The target is a tetratricopeptide repeat protein from Alphaproteobacteria, possibly one domain of a longer chain. Repeats of this family are helical and often serve as docking surfaces for other proteins.

Target sequence: MKYLFISALIASPVFADTCPPAKDYSAELAELAIAANKASDEREGRIVSDKMWDVWLRAPDEASQKKLDYGMRQRARNDFTGAYQSFDSLVSYCPLYAEGYNQRAFISYLTKDYAAALDDLNSALKLSPNHVAAQSGRALTLMNLGQLAEARLQLQAALKNNPWLSERALLDKGAPLAIKGEDI

The starting design is a 90-residue minibinder.

Starting binder sequence: DDDDEFTELVKEVRDIENPEEAWPILLEIIVEHRFFSSDYYSARRYRYRNDDDDDDDDDDDDDDYIYIINQMQRYRRAFRRLKSILNRKR

Structure prediction before any mutation:
Amino acid sequence: MKYLFISALIASPVFADTCPPAKDYSAELAELAIAANKASDEREGRIVSDKMWDVWLRAPDEASQKKLDYGMRQRARNDFTGAYQSFDSLVSYCPLYAEGYNQRAFISYLTKDYAAALDDLNSALKLSPNHVAAQSGRALTLMNLGQLAEARLQLQAALKNNPWLSERALLDKGAPLAIKGEDI
Amino acid sequence: DDDDEFTELVKEVRDIENPEEAWPILLEIIVEHRFFSSDYYSARRYRYRNDDDDDDDDDDDDDDYIYIINQMQRYRRAFRRLKSILNRKR
Repeated sequence: MKYLFISALIASPVFADTCPPAKDYSAELAELAIAANKASDEREGRIVSDKMWDVWLRAPDEASQKKLDYGMRQRARNDFTGAYQSFDSLVSYCPLYAEGYNQRAFISYLTKDYAAALDDLNSALKLSPNHVAAQSGRALTLMNLGQLAEARLQLQAALKNNPWLSERALLDKGAPLAIKGEDI
Repeated sequence: DDDDEFTELVKEVRDIENPEEAWPILLEIIVEHRFFSSDYYSARRYRYRNDDDDDDDDDDDDDDYIYIINQMQRYRRAFRRLKSILNRKR
């Protein structure tokens, strides 16, 4: 036999070319939303919020996980150009993974491109309607676009899923999203 | 208790007469808190995965801890700046 047939090389190409479907974590996230609403203090609420992040950061495969993690490290170094490119690559590879859009939106938000951030947050929420961090990120983005009524509604929807969000302070008296008729 | 400083800071903002000066900085801290939370879980996940059975220690893991410490310092500096603004308003 002049050639061992290269079964190992042939067996891998389809795996490398295609992002698998994102897993459906909606039941686990629904349980966490119930736990957040039952939490008795800020510390318990924060523990539940942290568990939600563990779920959202589960990328569909190892290749997408590496893109996500690398982009987050680049963002942490303030390499926003590099981080955007990593998240853009992640979205291109896994167009049905909501967190790719959420993370790319956060880079756009940090660089003050609120219109691009809003587009990506809309895409994230189409894929995962109750993604609390995307909901709160959309509220922040709308607030910066001057759309205060819609920002308030979006933040209220986020708080139904996690009442312990730091962003809840934006609804307090004197805060940017406060309802003025309720100052008393 | 040691992680509740943000909650106390928000309460202090609500008590000042003119919070419009404080809210831009508090918004920065809210954004840094999102930043810190997601990066903290990425770094913790990475450390938890590394068992003590490895002998090929390039120790890139130490860079992750320094990175987290640096993020905590950024958060603390923003927090101190906001506290300074609030103290001037009392």

Its second helix does most of the work. At one end, the binder's Trp23 sits among the target's Ala169, Leu170, Ala175 and Pro176. Midway, the binder's Arg34 pairs with the target's Glu167, and its Phe35 lies against the target's Arg75 and Phe106. Further along, the binder's Asp39 and Arg45 form salt bridges with the target's Arg75 and Asp69. Every structure and every effect on binding described here is computed, read from how a structure prediction model scores the interface, and none is measured.

Problem: The binder's Ser42, on helix 2, rests against the target's Met72. What happens if its hydroxyl goes, with S42A?

Solution: The variant ranks far higher and becomes the running best. Ala42 itself makes only marginal contact with Met72, while the binder shifts and its Arg34 gains contact with the target's Ser136 and Leu140. Removing a polar group beside an apolar side chain may help, but the contacts don't explain so large a gain.

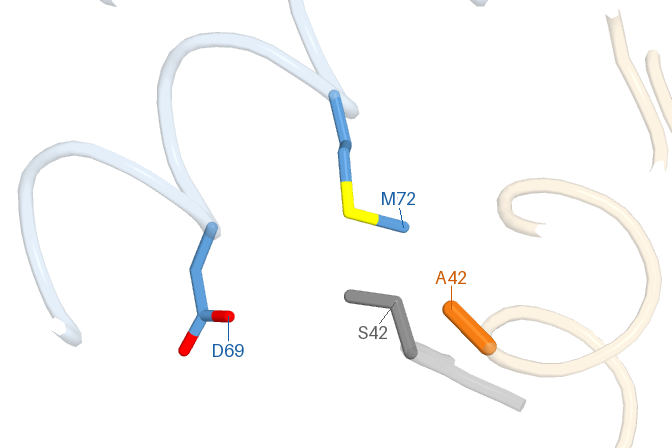
S42A, with the old side chain in gray, the new one in orange, and the target's Asp69 and Met72 in blue. Here and below, any dashes link polar atoms that lie close in one sampled model; a bond that most other predictions lack is treated as absent in the text.

Problem: The binder's Arg76, on helix 3, sits near the target's Arg46, two positive charges close together. Does R76A relieve the strain?

Solution: No, this replacement ranks lower, and Arg76 stays. Ala76 touches nothing on the target, and in the shifted pose the binder's Arg34 and Phe35 give up contacts with Ser136, Leu140 and Tyr109. Why losing an apparently unfavorable charge should hurt is not clear from the contacts.

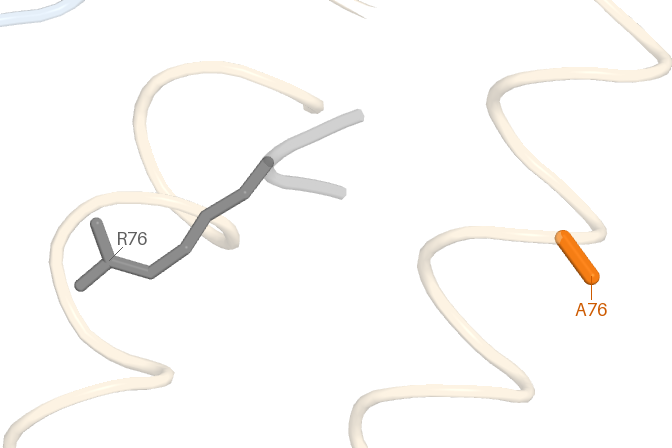
R76A, with the old binder laid onto the new pose; no target residue is close enough to be drawn.

Problem: The binder's Ser38 lies against the target's Trp53 and Leu57 and hydrogen-bonds to Arg75 and Gln103. Can the longer amide of S38Q do more?

Solution: Alone, it is predicted to be deleterious, so Ser38 remains for now. Gln38 keeps Trp53 and the hydrogen bond to Gln103 and reaches Met72, but loses the one to Arg75. The larger side chain may push the helix into a less favorable position, since Arg34 and Phe35 lose contacts too.

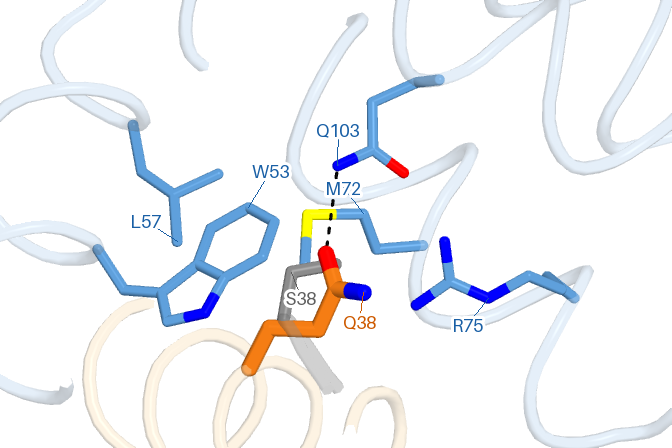
S38Q, with the target's Trp53, Leu57, Met72, Arg75 and Gln103.

Problem: The binder's Phe35 is surrounded by the target's Phe106, Tyr109, Leu110, Gly137 and Leu140. Is F35L an adequate apolar substitute?

Solution: The modelled interface deteriorates, and Phe35 is kept. Leu35 touches only Phe106. The likely reason is size: the smaller side chain leaves much of this apolar pocket unfilled.

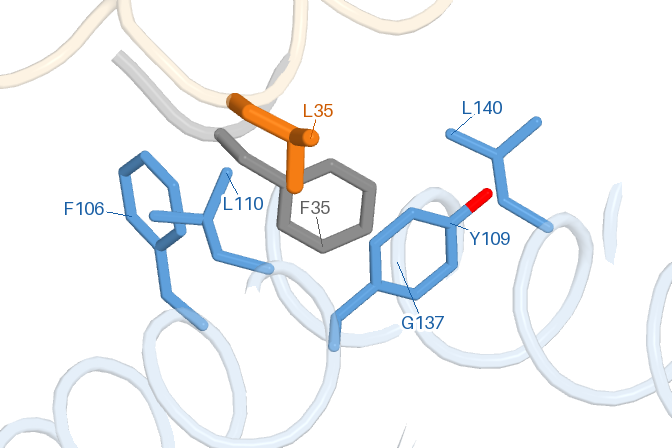
F35L, with the target's Phe106, Tyr109, Leu110, Gly137 and Leu140.

Problem: What if the helix 2 surface is made bulkier in one step, with S38Q + A42Y + A43L + K83L? Ser38 has the contacts described above, Ala42 grazes Met72, and the binder's Ala43 and Lys83 touch nothing on the target.

Solution: This combination ranks higher, and all four replacements join the running best. Tyr42 now covers the target's Asp69 and Met72, Gln38 reaches Trp53, Arg75 and Phe106, and Leu83 meets Ala169. Added contact area plausibly helps, though no single replacement can be credited. S38Q was unfavorable by itself, so its value seems to depend on its surroundings.

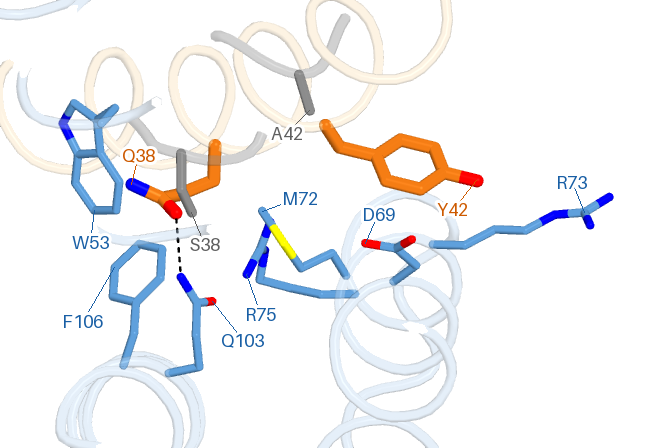
S38Q and A42Y, with the target's Trp53, Asp69, Met72, Arg73, Arg75, Gln103 and Phe106.

Problem: How much change do these positions tolerate? I30V + R45Y + F79T + L83H alters the binder's Ile30, which touches Glu167; Arg45, which pairs with Asp69 and covers Leu57; Phe79, on Ser166 and Ala169; and Leu83, on Ala169.

Solution: Very little, it seems: the set ranks far lower and is dropped. Val30 still meets Glu167, but the other three new residues have no steady target contact. Losing the positive charge opposite Asp69 is one probable cost, though the set can't be separated.

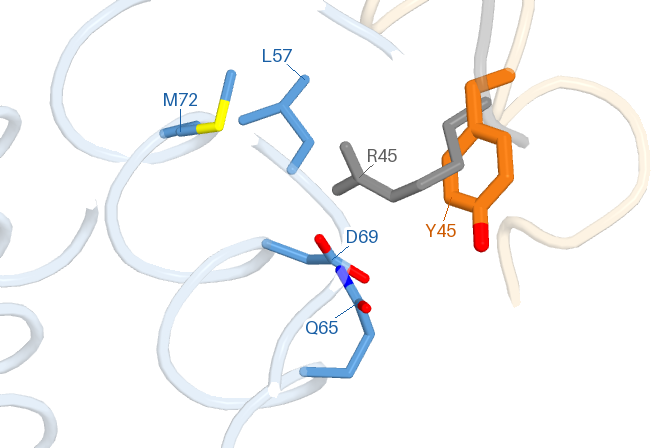
R45Y, with the target's Leu57, Gln65, Asp69 and Met72.

Problem: Are the binder's arginines replaceable? R44M + R45D + F79M + R90K removes Arg44's salt bridge with Asp54 and Arg45's with Asp69, swaps Phe79, and changes Arg90, which pairs with Asp172 and hydrogen-bonds to the backbone of Lys173.

Solution: The group is predicted to be strongly deleterious, and the running best stands. None of the four new side chains holds a target contact. Replacing positive charge with an acid near the target's aspartates probably contributes.

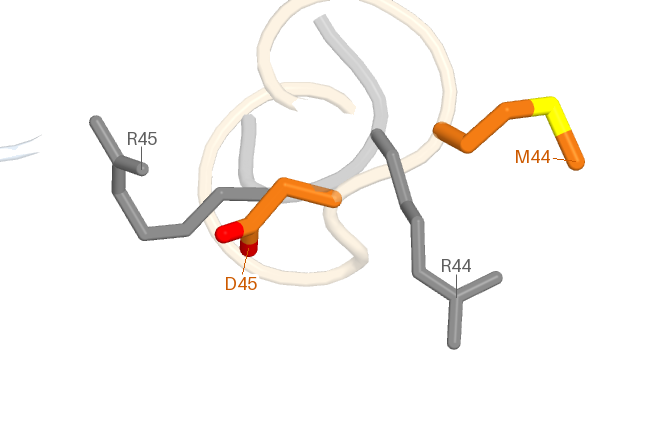
R45D and R44M, with the old binder laid onto the new pose; no target residue is close enough to be drawn.

Problem: Can the center of helix 2 be trimmed? L27I + R34G + F35V + R76D changes Leu27, on Met143 and Leu170; Arg34, which pairs with Glu167 and hydrogen-bonds to Ser136 and the backbone of Ala133; Phe35, on Arg75, Phe80 and Leu110; and Arg76, beside Arg46.

Solution: The modelled interface worsens drastically, and nothing is kept. The predicted pose is too uncertain for its contacts to be read. Gly34 has no side chain with which to replace arginine's charge, a likely part of the loss.

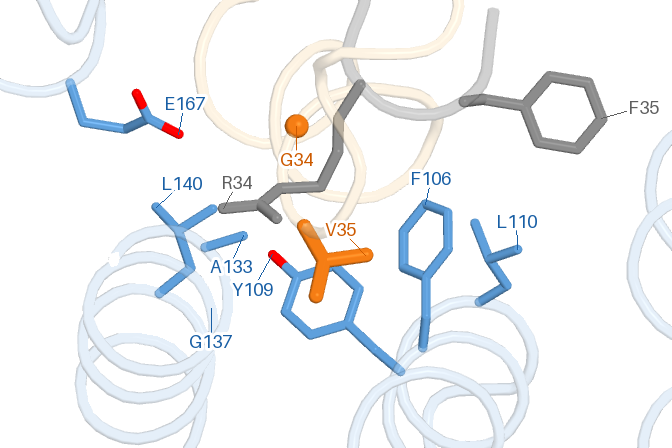
F35V and R34G, laid onto the earlier design's pose, with the target's Phe106, Tyr109, Leu110, Ala133, Gly137, Leu140 and Glu167.

Problem: Does this region accept exchanged polarity? I30M + F35Q + S37A + D39F puts an amide at Phe35's apolar site and an aromatic ring at Asp39, which pairs with Arg75 and touches Ala76. Ile30 touches Glu167, and Ser37 touches nothing.

Solution: It ranks far lower, leaving the running best unchanged. Gln35 retains only Phe106, and Phe39 meets Arg73 and Ala76 without the salt bridge. A polar side chain among apolar neighbors is a plausible cause at position 35, but the replacements came together.

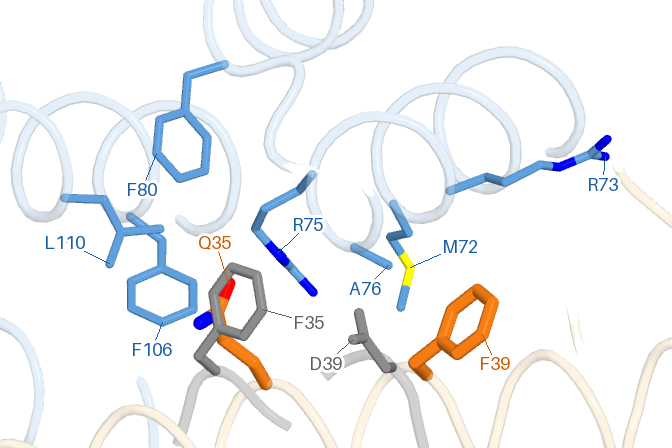
F35Q and D39F, with the target's Met72, Arg73, Arg75, Ala76, Phe80, Phe106 and Leu110.

Problem: What do subtler changes do? D1N + Q38E + F79Y + R90Q alters an idle Asp1, Gln38 with its hydrogen bond to Gln103, Phe79 on Ser166 and Ala169, and Arg90 with its salt bridge to Asp172.

Solution: The prediction is again strongly unfavorable, and the set is discarded. Glu38 keeps only Trp53, while Asn1, Tyr79 and Gln90 find no steady partner. The lost charge pairing at Arg90 may matter, but its share is unknown.

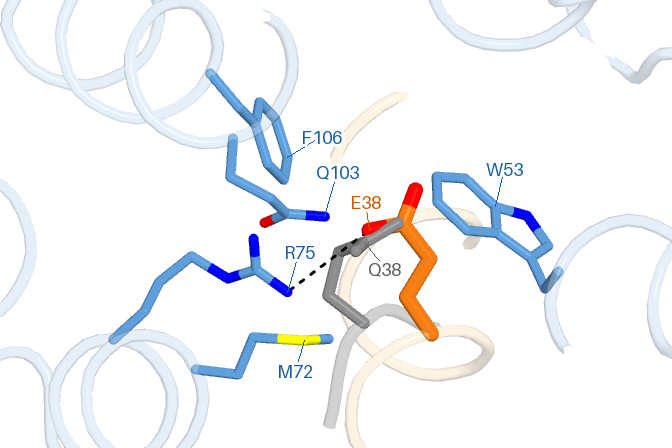
Q38E, with the target's Trp53, Met72, Arg75, Gln103 and Phe106.

Problem: Could larger aromatics strengthen the helix 3 side? I30V + F79Y + L83F + R90D changes Ile30 on Glu167, Phe79 on Ser166 and Ala169, Leu83 on Ala169, and Arg90 beside Asp172.

Solution: Far from it: the variant falls well below the running best, which stays. Tyr79 keeps its neighbors and adds a hydrogen bond to the backbone of Ser166, and Phe83 reaches Asp172. Yet Asp90 loses its contacts, probably because it brings negative charge toward Asp172, and Trp23 loses Ala169 and Leu170.

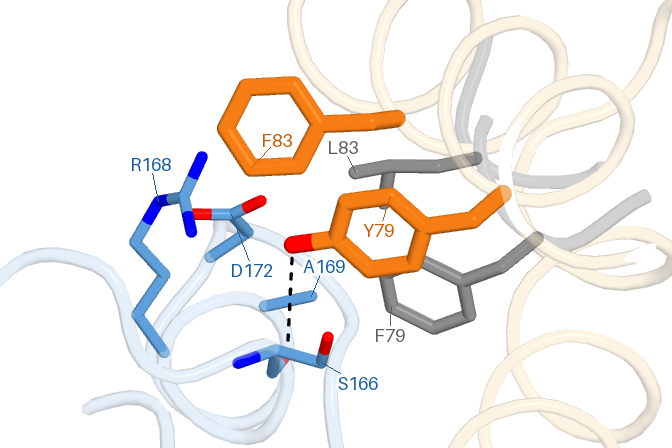
F79Y and L83F, with the target's Ser166, Arg168, Ala169 and Asp172.

Problem: The binder's Tyr48, on helix 2, has no steady target contact. Is a positive charge useful there, with Y48R?

Solution: Taken alone, it is predicted to be neutral, and Tyr48 stays. Arg48 does form a salt bridge with the target's Asp54, and Arg44 gains one with Asp50. These exposed charge pairs may be offset by the cost of drawing the groups out of water.

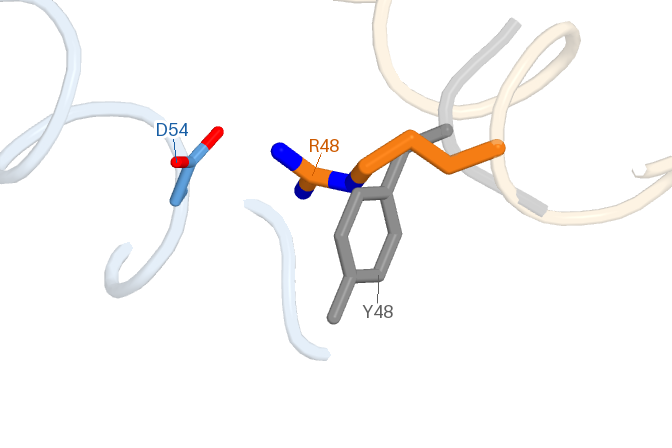
Y48R, with the target's Asp54.

Problem: Do the tyrosine hydroxyls and Arg45's charge matter? Y41L + Y42F + R45Q + F79Y changes Tyr41, which touches Trp53 and hydrogen-bonds to Asp50; Tyr42, on Asp69 and Met72; Arg45, paired with Asp69; and Phe79, on Ser166 and Ala169.

Solution: Together they rank far lower, and none is carried forward. Leu41 and Phe42 keep most of their apolar contact, but Leu41 has no hydrogen bond to Asp50 and Gln45 makes only slight contact with Asp54 and Leu57. Less polar and charged pairing with the acidic patch is a reasonable inference.

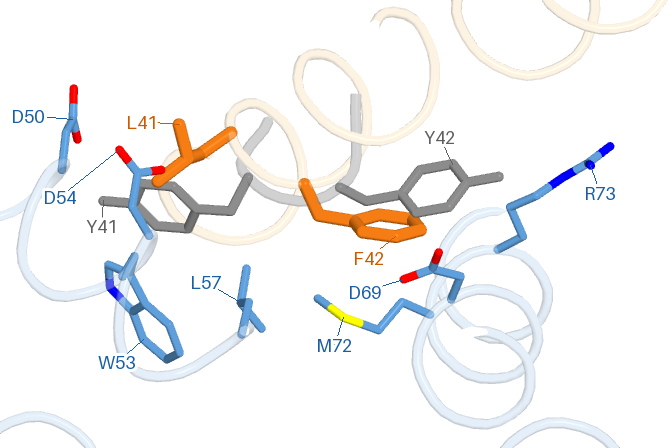
Y42F and Y41L, with the target's Asp50, Trp53, Asp54, Leu57, Asp69, Met72 and Arg73.

Problem: Can that acidic patch be met differently? E21Q + D39H + R45H + Y48R replaces an idle Glu21, Asp39 with its salt bridge to Arg75, Arg45 with its salt bridge to Asp69, and the unengaged Tyr48.

Solution: This set ranks higher, and all four replacements enter the running best. His45 hydrogen-bonds to Asp54 and to the backbone of Leu57, Arg48 pairs with Asp50 and Asp54, and His39 touches Met72 and Ala76. The new polar and charged contacts with the aspartates probably help. Y48R was neutral alone, so it does not account for the gain by itself.

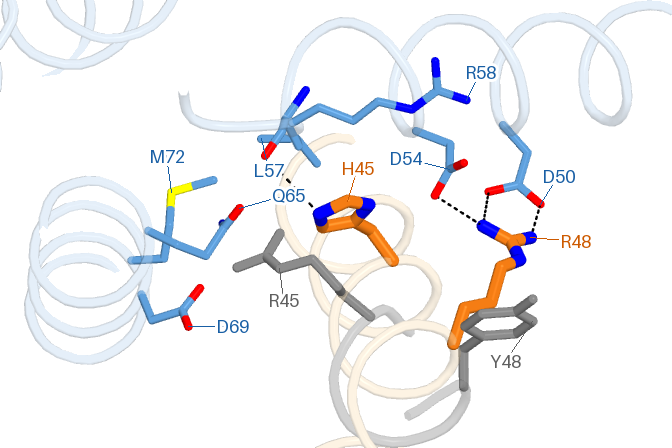
R45H and Y48R, with the target's Asp50, Asp54, Leu57, Arg58, Gln65, Asp69 and Met72.

Problem: Are milder substitutes acceptable? F35M + R76Q + R80H + R90K changes Phe35, on Arg75, Phe80, Phe106 and Leu110; Arg76, near Arg46; Arg80, which pairs with Glu42; and Arg90, on Lys173.

Solution: The combined effect is about neutral, so the running best is retained. Met35 keeps only Phe106, but Gln76 hydrogen-bonds to Glu42 and Arg46, His80 to Glu42, and Lys90 to the backbone of Lys173. Gains and losses may cancel.

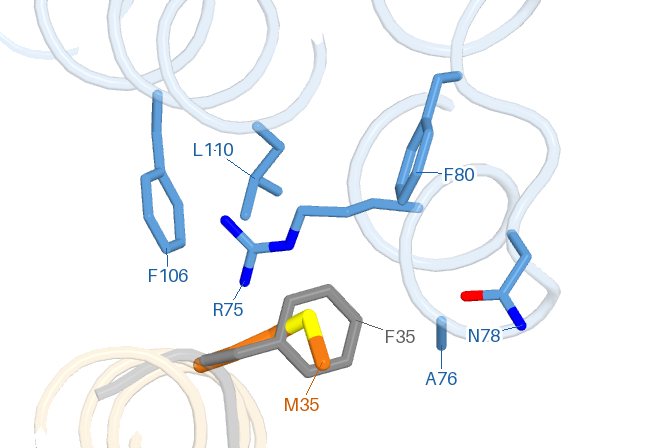
F35M, with the target's Arg75, Ala76, Asn78, Phe80, Phe106 and Leu110.

The overall best is therefore the design carrying S38Q + A42Y + A43L + K83L + E21Q + D39H + R45H + Y48R, and it ranks far higher than the start.

Final binder sequence: DDDDEFTELVKEVRDIENPEQAWPILLEIIVEHRFFSQHYYYLRHYRRRNDDDDDDDDDDDDDDYIYIINQMQRYRRAFRRLLSILNRKR

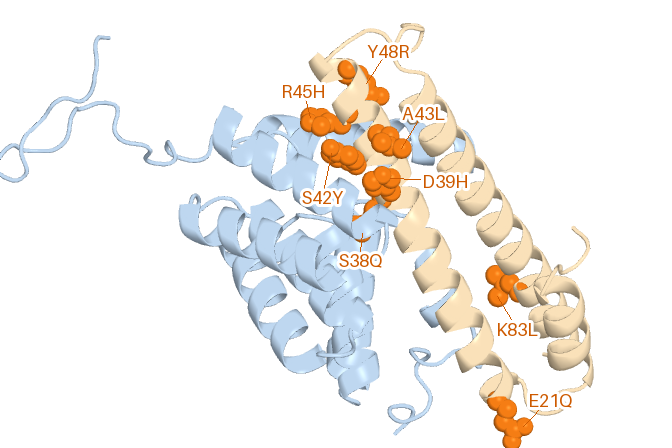
The whole final complex, with the target in pale blue, the binder in pale orange, and the side chains that differ from the start as orange spheres.

What does this target want from a binder? The predictions favor a helix whose middle fills the apolar pocket around the target's Phe80, Phe106 and Leu110. Phe35 suits it: leucine is worse alone, sets containing valine or glutamine fare far worse, and methionine appears only in a neutral set. Nearby, Arg34 answers Glu167, and the one set that removes it does badly. Trp23 covers Ala169, Leu170 and Pro176 in the final model, though it was never varied.

Along the acidic stretch of Asp50, Asp54 and Asp69, the predictions favor tyrosine at 42 and hydrogen-bonding or positively charged residues at 44, 45 and 48. At 45, histidine sits in a winning set, while tyrosine, aspartate and glutamine sit in losing ones. Position 38 depends on context: glutamine hurts alone but belongs to a successful combination. It looks wise to avoid acids facing the aspartates, small or polar side chains at 35, and casual changes to Phe79, whose replacements appear only in sets that rank far lower. Those sets changed several residues at once, so each such warning remains tentative.